A minibinder for carbon monoxide dehydrogenase subunit G

The surface that the binder covers on carbon monoxide dehydrogenase subunit G is largely hydrophobic. Strands bearing leucine and isoleucine lie beside helices rich in valine, isoleucine and methionine, with serine, glutamine and arginine supplying polar groups. All structures and binding outcomes described here come from computation rather than measurement.

Target sequence: MQVAGSQKIAAPVETVWACLNDQEVLARCTPGCKQLTRVDEDQYEAELELGIAAIRGRYKGRIAIEDKEPPNRYRLNIEGEGGPGFVRASLVLDLEPQGDGTLLKYQGEAQVGGPVASIGQRVLGGVAKMIMGQFFGGLAREIEQRKAG

Starting binder, 67 residues: SPSFSFIFAFLAIFLRLYEENGGKITEELLKKAYRIVRENAGKIGSDDVDQLYEFLDAVEEEYKEQQ

The predicted pose of the binder on its target:
Amino acid sequence: MQVAGSQKIAAPVETVWACLNDQEVLARCTPGCKQLTRVDEDQYEAELELGIAAIRGRYKGRIAIEDKEPPNRYRLNIEGEGGPGFVRASLVLDLEPQGDGTLLKYQGEAQVGGPVASIGQRVLGGVAKMIMGQFFGGLAREIEQRKAG
Amino acid sequence: SPSFSFIFAFLAIFLRLYEENGGKITEELLKKAYRIVRENAGKIGSDDVDQLYEFLDAVEEEYKEQQ
């Protein structure tokens, strides 16, 4: 399925770019991240604990950054697996100057497999939209907090 | 984790309930999903509530197509 969205970030493009390539920033912005391990240049493995109370689960993730065009563009490859299924996504991230800040645009494809995949493309699209919004919204807040402090 | 969102927790709960319902969108799943949002609406921002209801509209449309 196709995914796309944007996030305004109150920081200059160069600051946003530096943060998008910073392992500590990526770890703090990944919800539920217990550990993020660098396994090669621009490649990470994540261990996640997600959910609340009795509906808590453990997940594994992988993040690879490819096709870098500093400071404006790279491809983010994400894989995740756990309980009800797995996800693979390939997103192109574009950073555009916007006044004193940055507009981060993301666009690409995602695939969902396993038992959850049968829920339907309309619902899967909604899930993807919310997850991407939460990740990039969290990233914006993290970057903005670092700039302010 | 300082920014763990209610939306992400809700999605985890929703997908688990979907699996527990035999991998189908059922009236019971819809009712429970709406209840979770309603019961927590006062604790989350209005933009997040709007996103959750927009998502539930998509789920309801899939449910109607299954009927």

The binder meets this surface mainly through its first and third helices. Each trial makes two changes to the current lead, which is initially the starting binder.

In trial 1, Y18F with E65D presumably leaves binding on par with the current lead. Phenylalanine keeps the ring against target V116 and I119 but forfeits hydrogen bonds to S118 and the I119 backbone. Aspartate retains the salt bridge to target R122, and a new backbone hydrogen bond between binder E61 and that arginine may offset the loss. Neither change is kept.

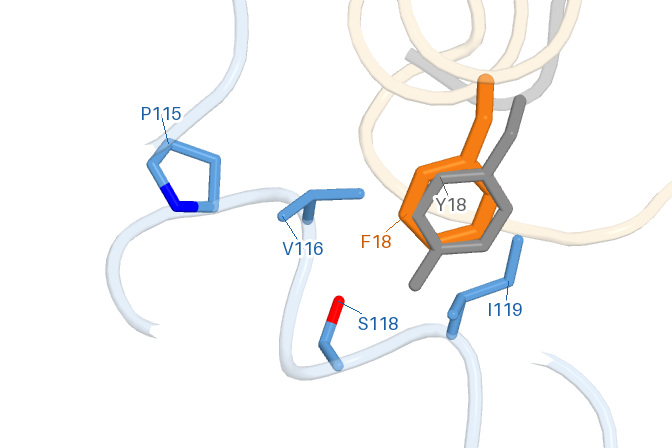
Y18F beside target P115, V116, S118 and I119, with the old side chain gray, the new one orange and target residues blue. The close-ups each come from a single predicted structure, whose polar contacts are dashed; the text goes by what most predictions agree on, which may be fewer bonds.

The R16K and E62D variant of trial 2 is predicted to bind far worse than the current lead. Binder R16 ordinarily rests on target I55, while E62 pairs with target R122 and touches V123. Both charges survive, so shorter reach may be responsible, but the variant cannot be reliably placed.

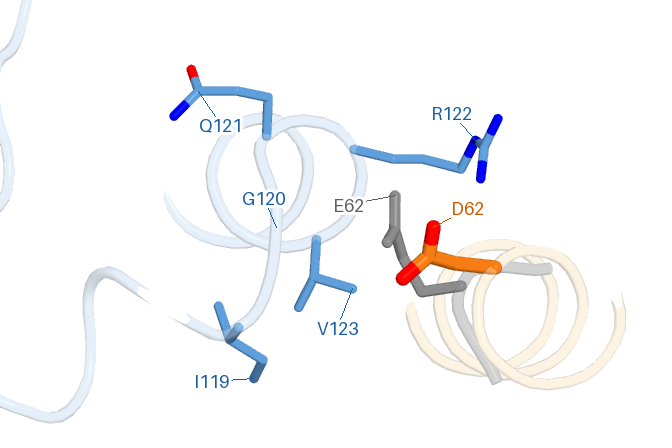
E62D, overlaid on the earlier pose, near target I119, R122 and V123.

Checked in silico, I13L with F55P looks like a large downgrade in trial 3. Originally binder I13 meets target I52 and I55, and F55 spans target V123, G126, V127 and M130. No dependable complex emerges, plausibly because proline removes that broad contact and disturbs the third helix.

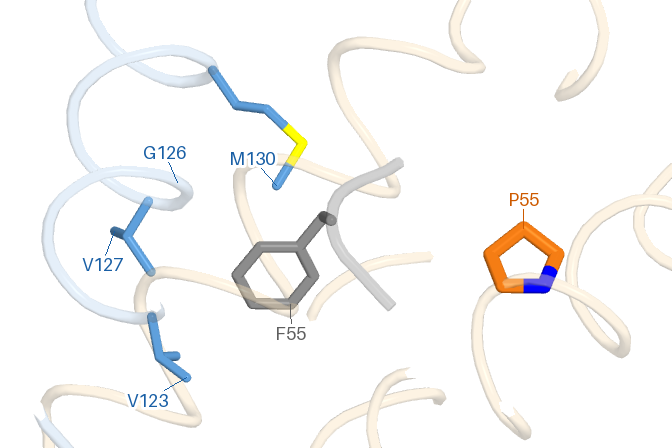
F55P, overlaid on the earlier pose, with target V123, G126, V127 and M130.

If the binder takes on E54P and V59L, in trial 4, its engagement is expected to be impaired. Position 54 loses a faint contact with target K129, L59 only grazes target V123, and binder I13 leaves target I52 and I55. Despite new contacts elsewhere, a helical proline or an ill-fitting leucine may unsettle the interface.

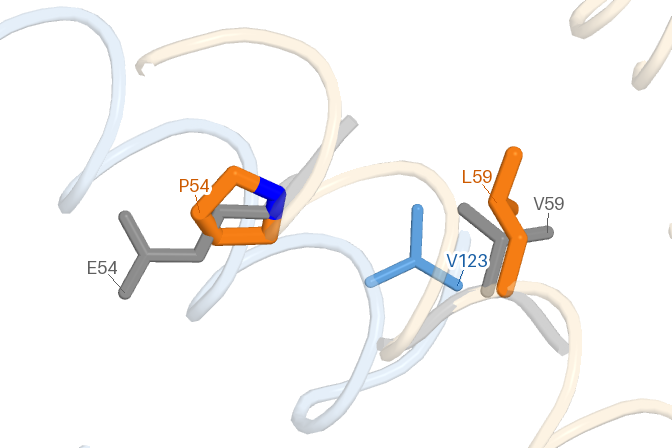
V59L and E54P with target V123, the old binder overlaid on the new pose.

The binder bearing L52N and E54Y, in trial 5, is modelled to engage far less tightly than the current lead. The original residues merely brush target M130 and K129, and the variant has no trustworthy placement, so contacts explain little. Losing leucine may weaken the binder's own core.

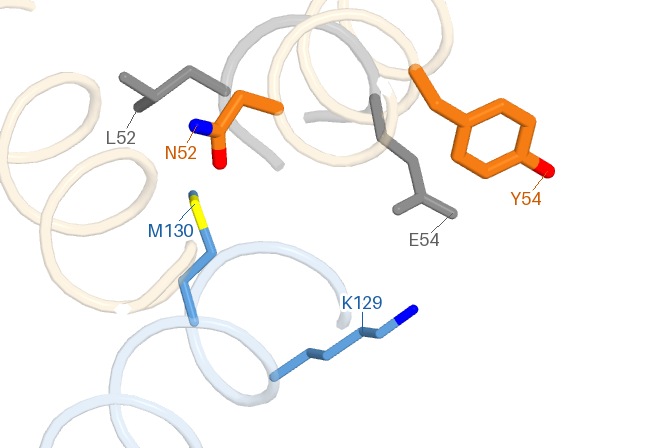
E54Y and L52N, overlaid on the earlier pose, near target K129 and M130.

In trial 6, Y18E with A58D presumably makes binding far inferior to the current lead. Binder Y18 had covered target V116 and I119, and A58 had adjoined target R122. The new geometry is uncertain, but burying carboxylates in place of a ring and a methyl group could be costly.

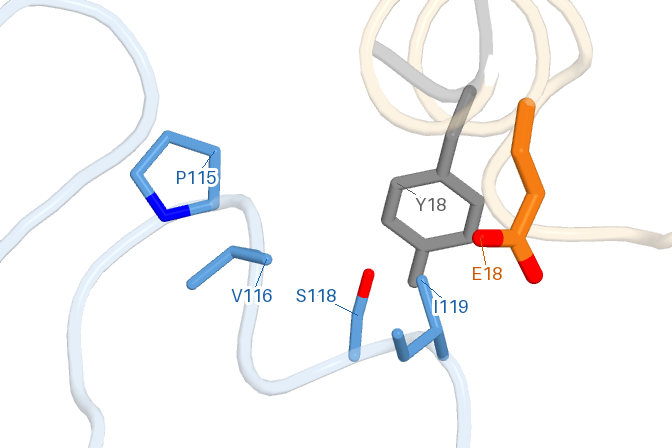
Y18E with target P115, V116, S118 and I119.

The I7V and F8I variant of trial 7 is computed to bind better than the current lead. Valine keeps the contacts with target M130 and Q134. Isoleucine retains target P31, L50 and I131 and adds Q134, although binder L11 loses I131. Smaller branched side chains may fit this patch more closely. Both changes are carried forward.

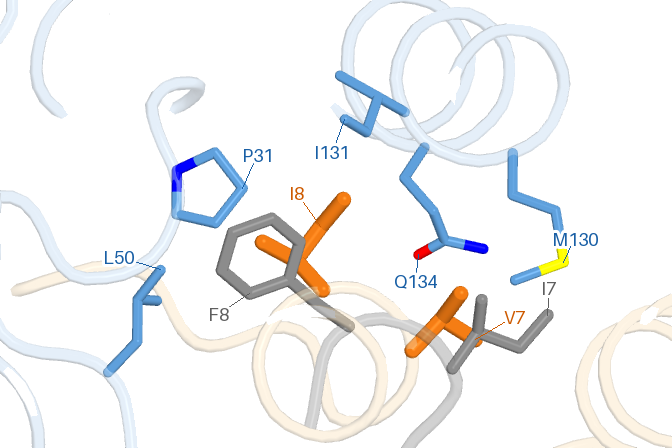
F8I and I7V among target P31, L50, M130, I131 and Q134.

In silico, F14M with E61W looks like a large downgrade in trial 8. Binder F14 had lain against target I119, and E61 against target R122. With no credible placement for the variant, the lost ring and the bulky tryptophan both remain suspects.

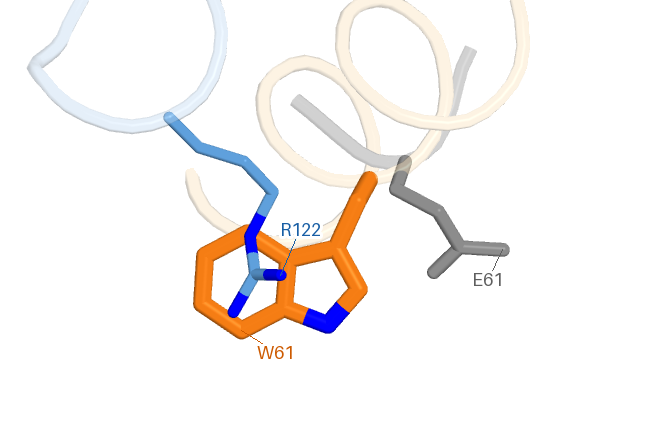
E61W beside target R122.

If the binder takes on A58L and Q66R, in trial 9, its predicted engagement is enhanced. Leucine offers target R122 more nonpolar surface than alanine did. Arginine donates hydrogen bonds to the target backbone at S118 and I119, whereas glutamine had no lasting contact. Either could explain the gain, and both join the current lead.

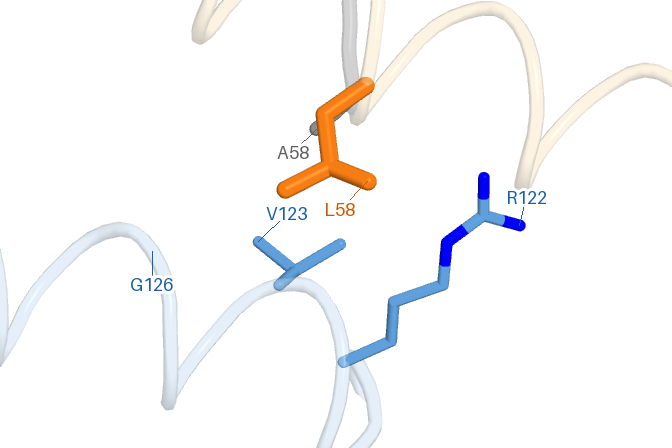
A58L beside target R122, V123 and G126.

The binder bearing Q51K and E65D, in trial 10, is modelled to engage about as tightly as the current lead. Position 51 stays marginal, skimming target M130, and aspartate again preserves the salt bridge to target R122, although binder E61 loses its own. The lead is unchanged.

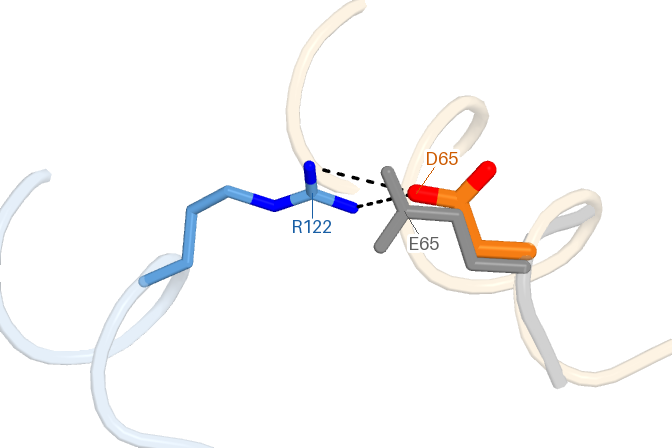
E65D beside target R122.

In trial 11, A12F with I25Y presumably makes binding inferior to the current lead. The positions keep their respective target partners, L50 and I119, and tyrosine adds a hydrogen bond to the I119 backbone. These contacts do not explain the decline, though the larger rings may cause crowding.

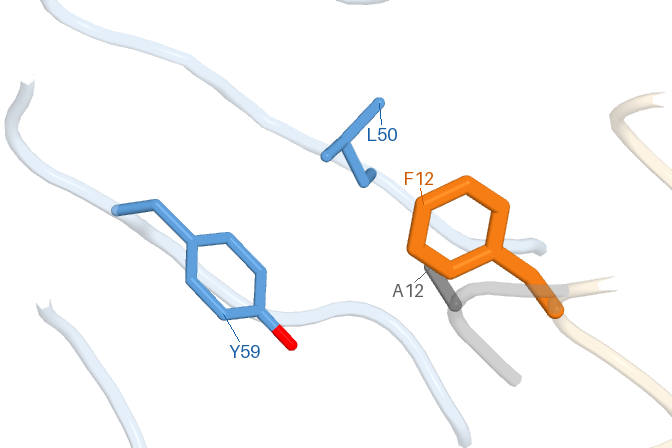
A12F beside target L50 and Y59.

The E19F and I25N variant of trial 12 is predicted to bind far worse than the current lead. The binder shifts, and position 19 trades target P84 for V116 and I119. Binder positions 14 and 25 both lose target I119, suggesting that the new ring cannot replace their hydrophobic cover.

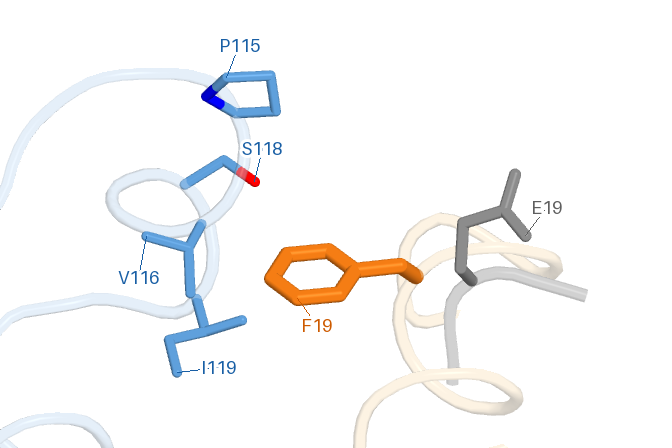
E19F with target P115, V116, S118 and I119, the old binder overlaid on the new pose.

Checked in silico, I13E with L52E looks like a large downgrade in trial 13. Position 13 keeps target I55 but loses G51 and I52, position 52 leaves target M130, and the binder moves. These nonpolar patches probably cannot repay the cost of stripping water from glutamate.

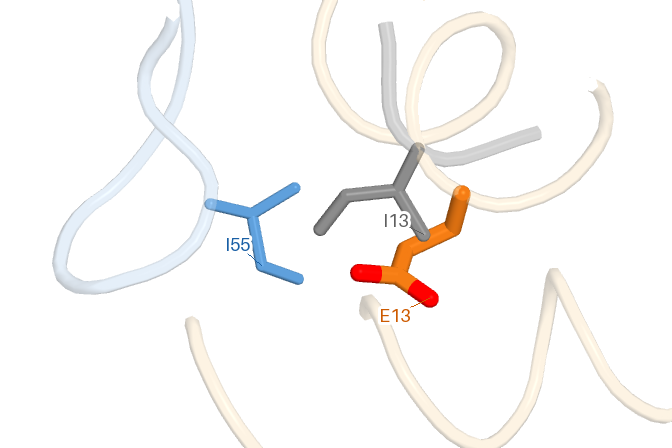
I13E beside target I55, the old binder overlaid on the new pose.

If the binder takes on A9G and E19M, in trial 14, its engagement is expected to be roughly preserved. Glycine loosens the contact with target I52, while methionine keeps target P84 and P115 and adds V116. The effects may cancel, and neither change is kept.

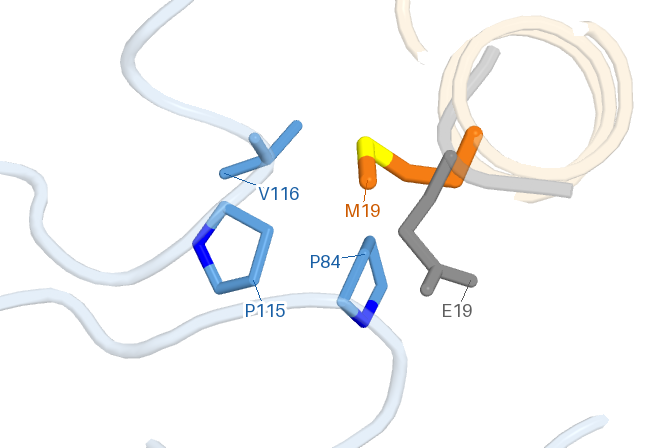
E19M beside target P84, P115 and V116.

The binder bearing P2N and I8F, in trial 15, is computed to engage less tightly than the current lead. Position 2 loses a glancing contact with target R28, and the restored phenylalanine gives up target Q134. Like trial 7, this suggests a preference for isoleucine, though neither trial isolates it.

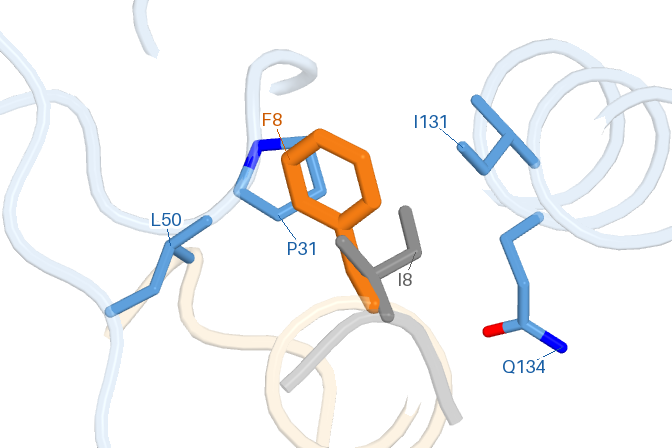
I8F among target P31, L50, I131 and Q134.

In trial 16, S5T with L15P presumably makes binding far inferior to the current lead. Threonine loses serine's hydrogen bond to target Q134 and scarcely reaches P31. Proline still meets target V116 but lacks a backbone amide hydrogen and may distort the first helix.

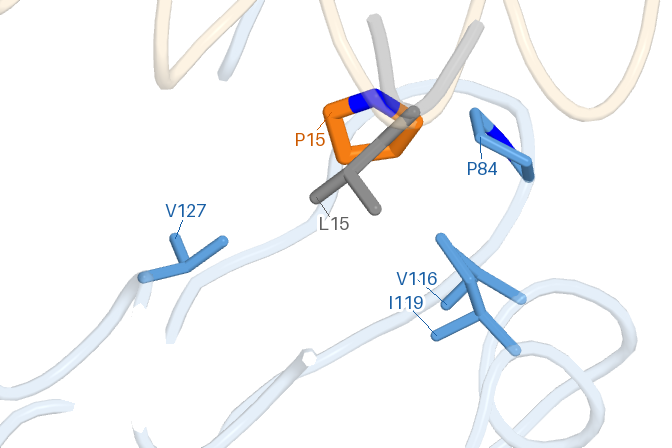
L15P with target P84, V116, I119 and V127.

The F10L and E61L variant of trial 17 is predicted to bind far worse than the current lead. Position 10 still touches target I52, while position 61 exchanges its salt bridge with target R122 for nonpolar contact. That bridge disappears harmlessly in trial 10, so losing the charge itself, or the F10 ring, may matter more.

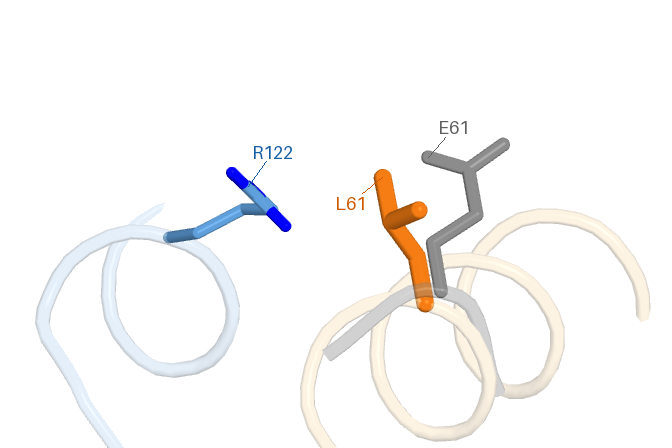
E61L beside target R122.

In silico, Y18W with D48Y looks like a downgrade in trial 18. Tryptophan still covers target V116 and I119 but drops the hydrogen bonds to S118 and I119. Position 48 switches its hydrogen bond from target Q134 to R141. Since trial 1 tolerates losing the hydroxyl, tryptophan's bulk or that switch may be responsible.

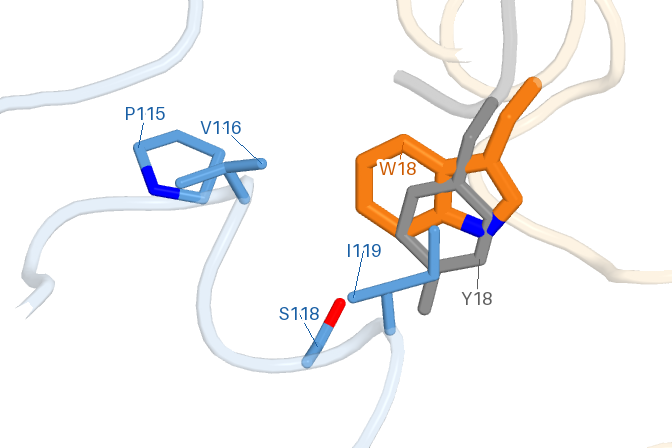
Y18W with target P115, V116, S118 and I119.

If the binder takes on F4A and L52Y, in trial 19, its predicted engagement is impaired. Position 4 stays peripheral and tyrosine keeps target M130, but binder I8 and D48 lose target Q134, and binder F6 loses target I52. The cost may therefore be indirect, arising as neighbors repack.

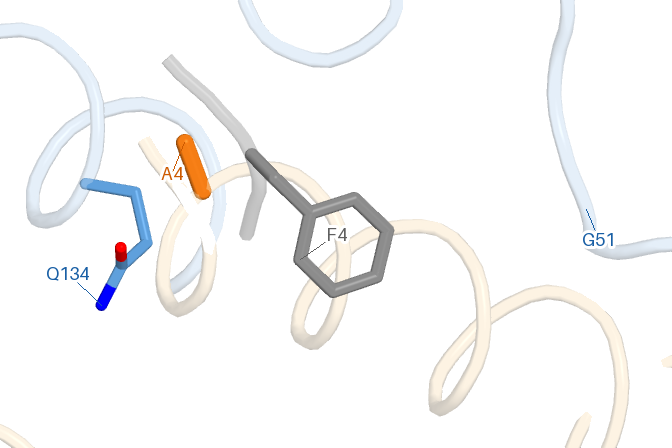
F4A near target G51 and Q134.

The best design overall comes from trial 9 and carries I7V, F8I, A58L and Q66R. It is predicted to bind far better than the starting binder, and its interface is modelled with confidence.

Final sequence: SPSFSFVIAFLAIFLRLYEENGGKITEELLKKAYRIVRENAGKIGSDDVDQLYEFLDLVEEEYKERQ

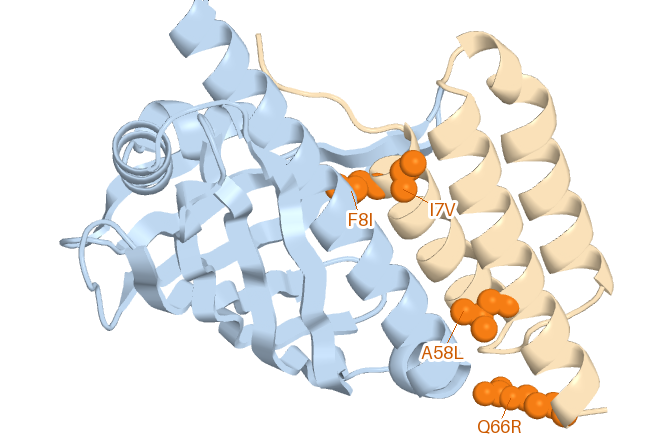
The final complex, with the target pale blue, the binder pale orange and side chains that differ from the start as orange spheres.

The predictions favor a hydrophobic first helix. Compact, branched V7 and I8 together cover target P31, L50, M130, I131 and Q134. Binder F10, A12 and I13 line the target's strands, while F14, Y18 and the loop residue I25 surround target I119. Position 18 appears to suit tyrosine or phenylalanine. On the third helix, nonpolar L52, F55, L58 and V59 cover the target from R122 to M130.

Around this core, the favored design places acidic side chains near target R122, with glutamate or aspartate serving at position 65. Binder R66 reaches the target backbone at S118 and I119, and binder S5 and D48 form hydrogen bonds with target Q134. Paired changes leave individual causes uncertain, but the predictions argue against proline within the helices, charged or polar replacements at hydrophobic contacts, and bulkier rings where smaller side chains already fit.